Substitutions in an antibody Fv against ribosomal protein uS8

The target is small ribosomal subunit protein uS8 from the Patescibacteria group: MTDPISDMIIRIKNAAMAGNDVVSMPQSKIKVAIADKLKQRGVVSDIASRGKNVGKTLELTLARDEKGTYKFIDVRRVSKPGCRVYFSAHDIRPIMGGTGTLLISTPKGILFGHEARQEGVGGEPLFEIW

The starting heavy chain (HC) and light chain (LC), each numbered sequentially: VH: QVQLVESGGGLVKPGGSLRLSCVSSGFNLLISGMSWVRQAPGGGLEWVANIVDPDDDGYYVDSVKGRFTSSRDNTKNSLFLQLNSLRAEDTGIYYCTRQYLTEDNWGQGTLVTVSS VL: DVVLTQSPLSLPVILGQPASISCRSSQSLLNSAGITNLNWFQQRPGQSPRRLIYKVSNRDSGVPERFSGSGSGTDFTLEISRVEAEDVGIYYCMQERGFYWTFGQGTKVEIK

Folding the sequences together gives this model.
């Protein structure tokens, strides 16, 4: 696995397409951090860790609205291991007219695009979700 | 309610190693940017490192690159700084800090002394 | 590399009088988003640093109004309108650029 963030995104997209609310993947620190941000956004309703010590499984429960619709349409990977990208605070723009968001790794941690703009920091854009 | 508490300082000979700890509470360490700042005896503040991504080492001042590395243990709400190949010039009080527009958090520091 | 130079390095003051500290940057601190991440910190004797001012002129919560910051580009100033005994300590300017920080050398404020 050469891009664990892409793998996570693909698993989330595939689960949503199949109507499966629970998404499982091998746990890692970056995936838990991303999951926490997705929960803050309302895309994920619950996060659980299964197993012991080595080889833990991360389980995400995808959130639905009252009509049963998932809280996102699509996800797009931005910076990849083979093609790293840096955004300045200026480069951060609204996603899908403001209905989406960017997740970006910055000197101040993993932030949403609007948080990075407020802090005046740039960083490595991970992915966009809308 | 945010707290940062450093520990792990001590007396060590040149070329030795120490592992500093920063135990945190009141915020989500996993998604937060954390920094290390040191202060030599009678001297000013010097930025040491910005630790931004759980999976990456972070960014370091040139004088410590390749000698200092950081890591996190989220189950202990702890940030670590591994100090290797220590030199006399690394002597000082080491602070962990968290700097946001609405958040200015510092620990009380831990003293590192590098001397024969 | 950004270098911050503070002036003066030692500032003896009289209680109730104004004090002014200068910070000069070797490069403009205005980023492409129109933001200047220049901060001021206070370190009282025996204490950890405390931020007073962020983004040039914004006072942190709980910082007295006698502290003010100003400046642009390469030249910045911290002013204390009426020095009080609790203001004794060392003051630092600090900049954030990309993933790197720089501190000034510090200015020691002490009562005459």
């Amino acid at each position: 696995m050469t891009d664990p963030i892409s793998d996570m995104i693909i698993r989330i997209k595939n689960a949503a397409m199949a109507g499966n609310d629970v998404v499982s993947m091998p746990q890692s620190k970056i995936k838990v951090a991303i999951a926490d941000k997705l929960k803050q956004r309302g895309v994920v309703s619950d996060i659980a860790s299964r197993g012991k010590n080595v080889g833990k499984t991360l389980e995400l429960t995808l959130a639905r609205d009252e009509k049963g619709t998932y809280k996102f349409i699509d996800v797009r990977r931005v910076s990849k291991p083979g093609c790293r990208v840096y955004f300045s605070a200026h480069d951060i723009r609204p996603i899908m007219g403001g209905t989406g968001t960017l997740l970006i790794s910055t000197p101040k941690g993993i932030l949403f695009g609007h948080e990075a703009r407020q802090e005046g920091v740039g960083g490595e854009p991970l992915f966009e979700i809308w | 309610q945010v707290q940062l508490v450093e520990s792990g300082g001590g007396l060590v000979k040149p070329g030795g190693s120490l592992r500093l700890s920063c135990v945190s509470s009141g915020f989500n360490l996993l998604i937060s940017g954390m920094s290390w700042v040191r202060q030599a005896p009678g001297g000013g503040l010097e930025w040491v490192a910005n630790i931004v991504d759980p999976d990456d080492d972070g960014y370091y001042v040139d004088s410590v690159k390749g000698r200092f590395t950081s890591s996190r243990d989220n189950t202990k709400n702890s940030l670590f700084l591994q100090l290797n190949s220590l030199r006399a010039e690394d002597t000082g009080i080491y602070y962990c800090t968290r700097q946001y527009l609405t958040e200015d958090n510092w620990g009380q520091g831990t003293l590192v002394t590098v001397s024969s | 590399d950004v270098v911050l130079t503070q002036s003066p390095l030692s500032l003896p003051v009289i209680l109730g009088q104004p004090a002014s500290i200068s910070c000069r940057s070797s490069q403009s601190l205005l980023n492409s988003a129109g933001i200047t991440n220049l901060n001021w910190f206070q370190q009282r004797p025996g204490q950890s640093p405390r931020r007073l001012i962020y983004k040039v002129s914004n006072r942190d919560s709980g910082v007295p109004e006698r502290f003010s910051g100003s400046g642009s580009g390469t030249d910045f100033t911290l002013e204390i309108s009426r020095v009080e005994a609790e203001d004794v300590g060392i003051y630092y300017c600090m900049q954030e650029r990309g993933f790197y920080w720089t501190f000034g050398q510090g200015t020691k404020v002490e009562i005459k």

Nothing here is measured in a lab: the structures are predictions, and each effect is judged from the modelled interface.

Q: HC Ser32 grazes target Lys108 and Gly109, and LC Ser32 hydrogen-bonds to target Ser88. What follows from HC serine 32 to asparagine with LC serine 32 to proline?

A: The variant scores far below the start, which remains the working design. It has no reliable pose. Proline may hurt by removing the hydroxyl and constraining the loop.

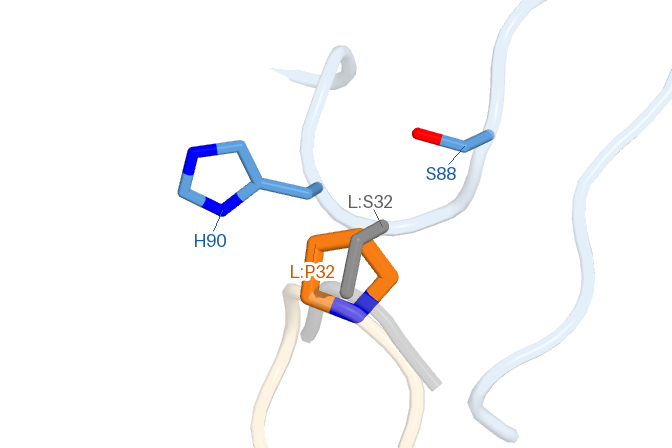
LC serine 32 to proline, old side chain gray and new orange, with target Ser88 and His90 in blue. Throughout, dashed lines are the polar contacts of just the one model drawn; some don't hold up in repeat predictions, and the text doesn't count them.

Q: What about LC asparagine 31 to glutamine with LC serine 32 to tyrosine? The old residues brush target Gly120 and bond to Ser88, respectively.

A: Predicted binding is much weaker, and the placement is uncertain. Larger side chains may not fit here.

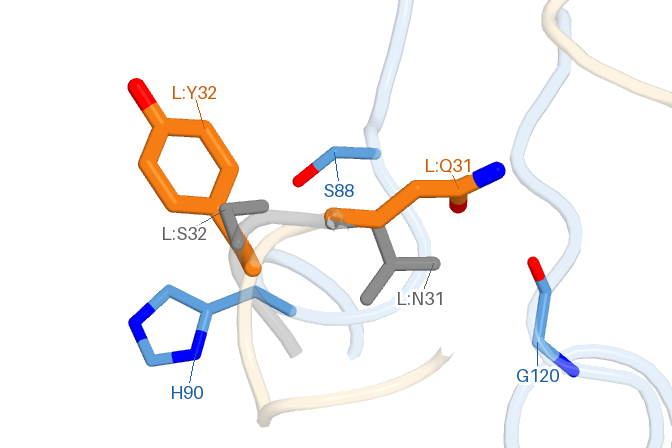
LC asparagine 31 to glutamine and serine 32 to tyrosine, with target Ser88, His90 and Gly120.

Q: HC Leu30 rests against target Lys29, Val32 and Ala33, while HC Gly33 shares a backbone hydrogen bond with target Lys108. How do leucine 30 to methionine and glycine 33 to asparagine fare?

A: The pair is predicted to be strongly deleterious. No dependable complex emerges, perhaps because a side chain replacing glycine crowds the target loop.

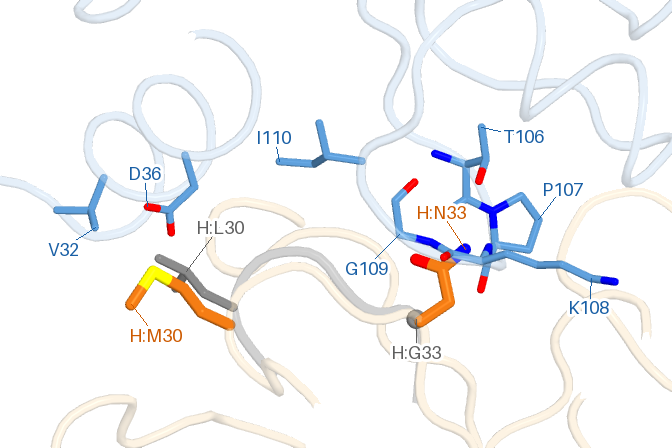
HC leucine 30 to methionine and glycine 33 to asparagine, overlaid on the earlier pose near target Val32 and Lys108.

Q: What comes of HC aspartate 55 to serine and LC isoleucine 35 to tyrosine, at contacts with target Ile30 and Gly120, respectively?

A: This scores far below the working design, without a trustworthy pose. Tyrosine could be too bulky against the target backbone.

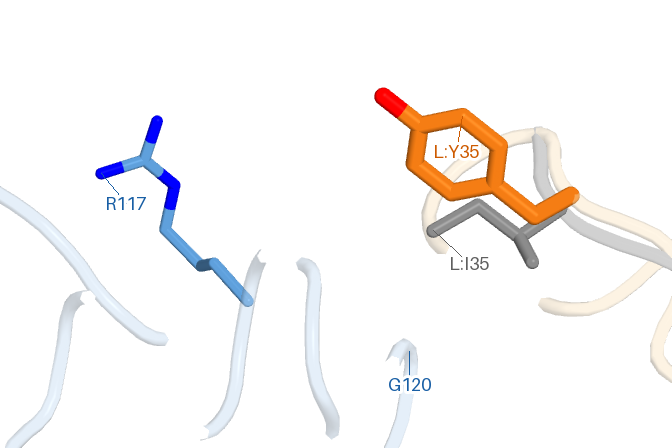
LC isoleucine 35 to tyrosine, overlaid on the earlier pose near target Arg117 and Gly120.

Q: HC Ser32 skims target Lys108 and Gly109, as HC Asp53 does target Ile30 and Ser105. What do serine 32 to threonine and aspartate 53 to phenylalanine do?

A: They make predicted binding much weaker. The geometry is unresolved, though these light contacts may leave little spare room.

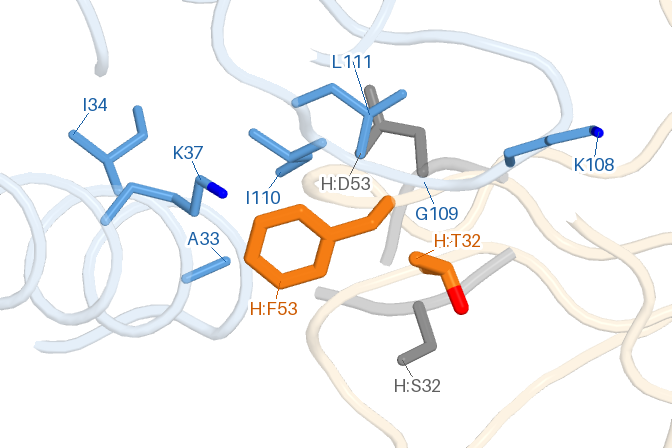
HC serine 32 to threonine and aspartate 53 to phenylalanine, overlaid on the earlier pose near target Lys108 and Ile110.

Q: HC Ile31 touches target Ala33 and Lys37 and pairs backbones with Ile110. HC Pro54 meets target Lys29 and Ile110. What about isoleucine 31 to methionine with proline 54 to tryptophan?

A: The variant scores far below the working design and cannot be placed reliably. The more rigid originals may help shape their loops.

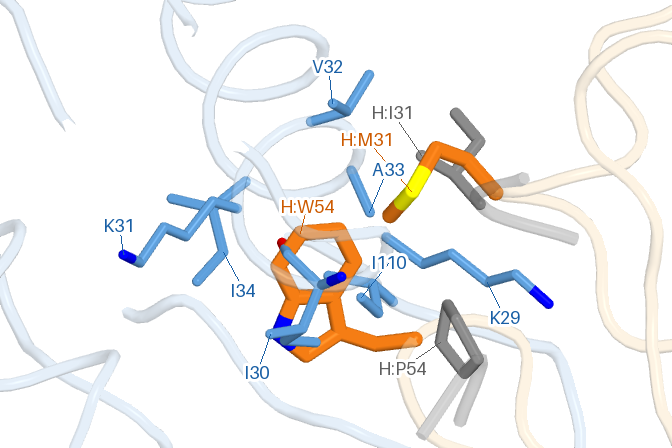
HC isoleucine 31 to methionine and proline 54 to tryptophan, overlaid on the earlier pose near target Lys29, Ala33 and Ile110.

Q: How does HC serine 32 to arginine combine with LC asparagine 37 to histidine? The serine borders target Lys108 and Gly109, and the asparagine hydrogen-bonds to target Gly120's backbone.

A: The combination is predicted to be strongly deleterious, and no clear pose results. Arginine might crowd or repel target Lys108.

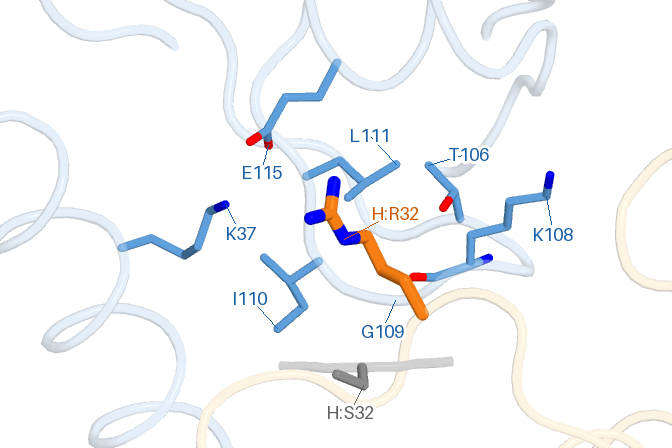
HC serine 32 to arginine, overlaid on the earlier pose near target Lys37, Lys108 and Gly109.

Q: HC Pro54 lies against target Lys29 and Ile110, while HC Leu101 touches target Glu119 and bonds to it through its own backbone. What follows from proline 54 to methionine and leucine 101 to asparagine?

A: Predicted binding is weaker. With the pose uncertain, lost rigidity or nonpolar contact is only a guess at the cause.

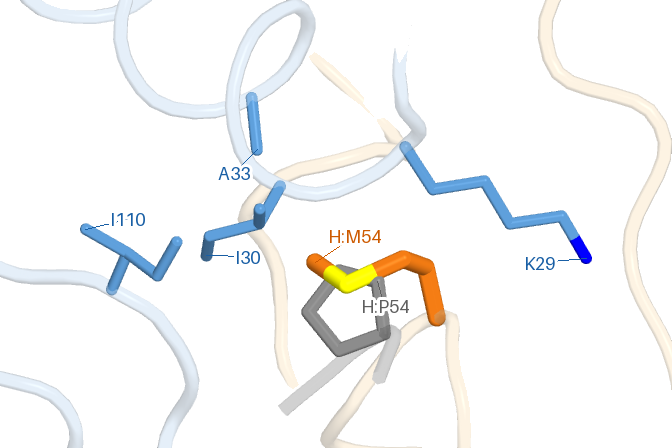
HC proline 54 to methionine, with target Lys29, Ile30 and Ile110.

Q: What about HC aspartate 53 to asparagine with LC asparagine 37 to histidine? The old residues graze target Ile30 and Ser105 and bond to Gly120, respectively.

A: This scores far above the working design and replaces it. HC Asn53 keeps the same faint contacts, while LC His37 hydrogen-bonds to the backbones of target Glu119 and Gly120. HC Val52 gains a backbone bond to target Ser105, and HC Asp56 a salt bridge to target Lys29. At target Lys108, HC Gln99 makes contact as HC Gly33 and Tyr100 lose their bonds.

The interface seems to resettle, and neither substitution can take sole credit. Histidine is evidently tolerated here, which points to HC Arg32 as its earlier problem.

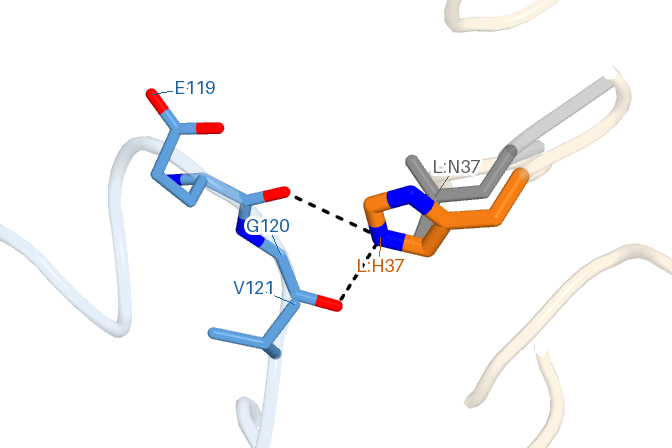
LC asparagine 37 to histidine, with target Glu119, Gly120 and Val121.

Q: HC Asp55 contacts target Ile30. HC Leu101 now meets target Leu111 and Glu115 and pairs backbones with Lys108. How do aspartate 55 to glutamate and leucine 101 to tyrosine fare?

A: They are predicted to be deleterious. Glutamate keeps its contact, while tyrosine gains target Gln118 and Glu119 but leaves Leu111. HC Asp56 loses its salt bridge and approaches the like-charged target Glu124. These costs may outweigh the added contacts.

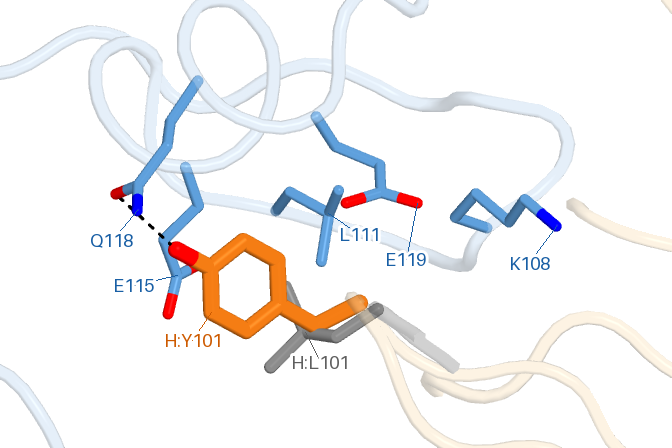
HC leucine 101 to tyrosine, with target Leu111, Gln118 and Glu119.

Q: LC Asn31 now hydrogen-bonds to target Gly120's backbone, and LC Glu96 forms a salt bridge with target Lys108. What comes of asparagine 31 to serine and glutamate 96 to alanine?

A: Predicted binding is much weaker, with no settled pose. Alanine cannot pair with lysine's charge, and serine may be too short for the hydrogen bond.

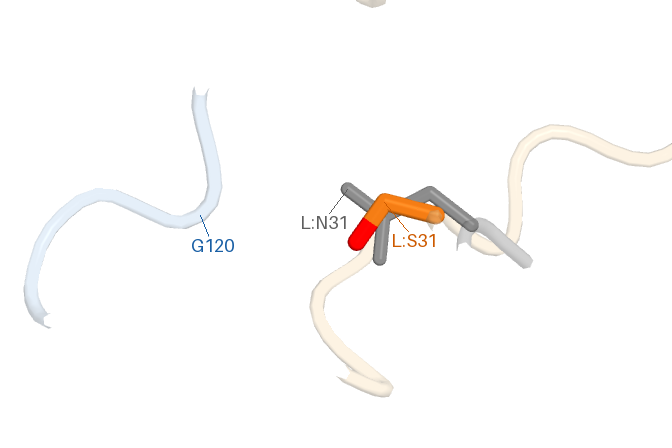
LC asparagine 31 to serine, with target Gly120.

Q: What about HC aspartate 56 to serine with LC serine 32 to glycine? The aspartate pairs with target Lys29, and LC Ser32 now only brushes target Ser88 and His90.

A: The variant scores below the working design. HC Ser56 finds no lasting partner, LC Gly32 just reaches target His90, and HC Pro54 leaves target Ile110. Lost charge pairing or a looser loop could contribute.

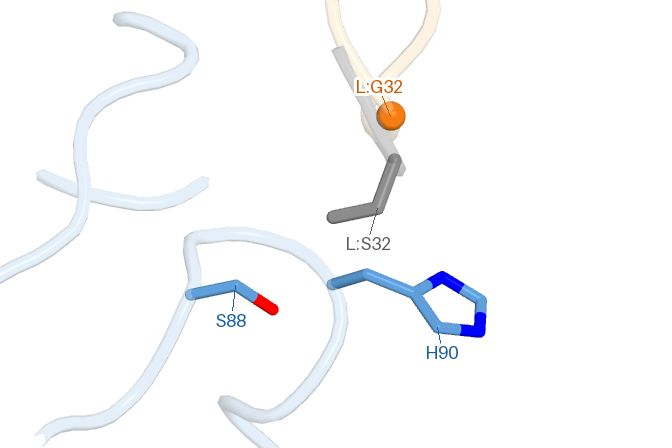
LC serine 32 to glycine, with target Ser88 and His90.

Q: Neither HC Asp104 nor LC Arg97 consistently touches the target. What do HC aspartate 104 to glutamate and LC arginine 97 to glycine do?

A: The pair is predicted to be beneficial and joins the working design. Neither new residue holds a target contact, so direct contacts do not explain the gain.

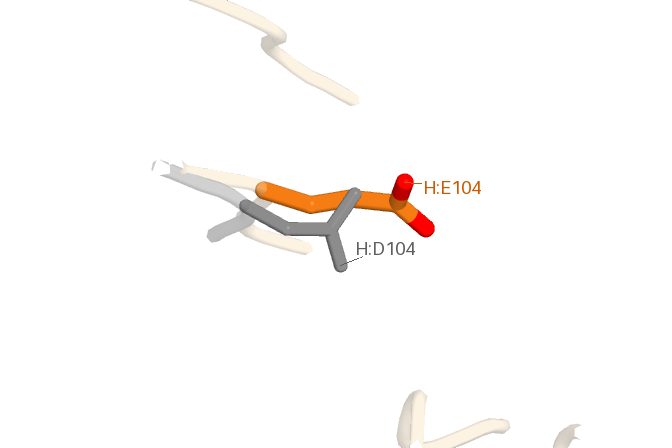
HC aspartate 104 to glutamate, with no target residue near enough to draw.

Q: HC Asp56 now lacks a stable partner, and LC Ser32 still grazes target Ser88 and His90. What follows from HC aspartate 56 to glutamate and LC serine 32 to arginine?

A: The change is predicted to be about neutral and is not kept. HC Glu56 forms a salt bridge with target Arg84, while LC Arg32 forms one with target Asp91 and leans on His90. Repulsion between HC Glu56 and target Glu124 may offset these gains, and exposed salt bridges often add little.

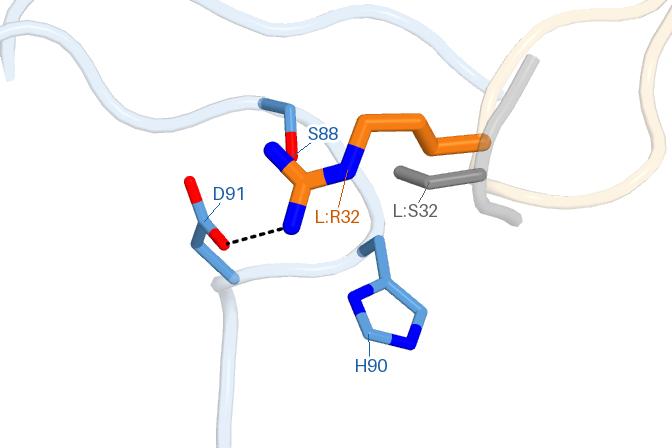
LC serine 32 to arginine, with target Ser88, His90 and Asp91.

Q: HC Pro54 rests on target Lys29, and LC Asn31 bonds to target Gly120. How do proline 54 to alanine and asparagine 31 to serine fare?

A: They score far below the working design. Alanine touches target Lys29 and Ile30, but serine has no persistent contact. The missing hydrogen bond and lost proline rigidity are both plausible causes.

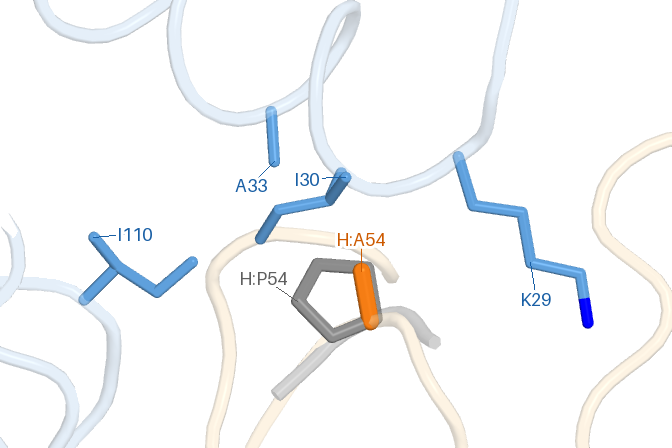
HC proline 54 to alanine, with target Lys29 and Ile30.

Q: What about HC isoleucine 31 to methionine with LC glycine 98 to isoleucine? HC Ile31 engages target Ala33, Lys37 and Ile110's backbone, while LC Gly98 skims target Tyr86 and Pro107.

A: Predicted binding is much weaker. Methionine keeps the old contacts and adds packing against target Ile110, and LC Ile98 meets target Tyr86, but LC Lys55 loses its bond to target Glu119's backbone. These contacts hardly explain so large a drop; replacing glycine might strain the loop.

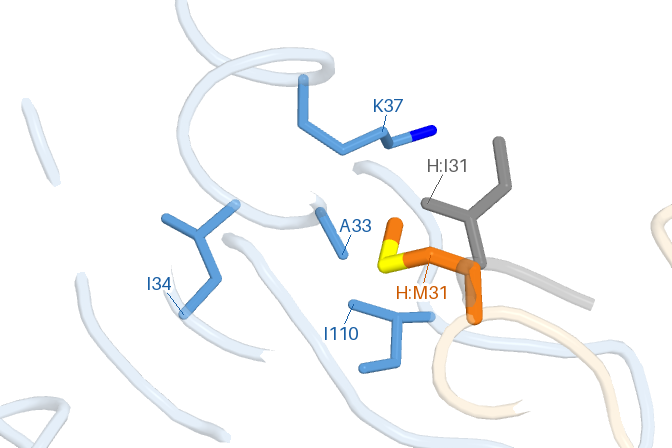
HC isoleucine 31 to methionine, with target Ala33, Lys37 and Ile110.

The best design carries HC aspartate 53 to asparagine, HC aspartate 104 to glutamate, LC asparagine 37 to histidine and LC arginine 97 to glycine. It scores far above the start, with a confidently predicted interface: VH: QVQLVESGGGLVKPGGSLRLSCVSSGFNLLISGMSWVRQAPGGGLEWVANIVNPDDDGYYVDSVKGRFTSSRDNTKNSLFLQLNSLRAEDTGIYYCTRQYLTEENWGQGTLVTVSS VL: DVVLTQSPLSLPVILGQPASISCRSSQSLLNSAGITHLNWFQQRPGQSPRRLIYKVSNRDSGVPERFSGSGSGTDFTLEISRVEAEDVGIYYCMQEGGFYWTFGQGTKVEIK

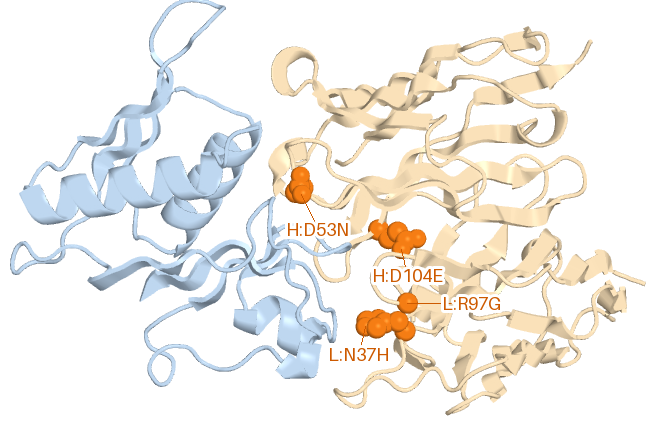
The final complex, target pale blue and binder pale orange, with substituted side chains as orange spheres.

The predictions favor aliphatic HC Leu30 and Ile31 against the target helix around Ala33, HC Leu101 against target Leu111, and nonpolar HC Val52 and aromatic LC Phe99 around target Pro107. Polar LC Asn31 and His37 bond to the target backbone around Gly120, while acidic LC Glu96 and basic LC Lys55 complement target Lys108 and Glu119, respectively.

They also favor keeping HC Ser32, HC Gly33 and LC Gly98 small and retaining HC Pro54. They disfavor shortening LC Asn31 or placing aromatic rings at HC 53, 54 and 101 or LC 32 and 35. Because every substitution comes with a partner, each of these preferences remains an inference.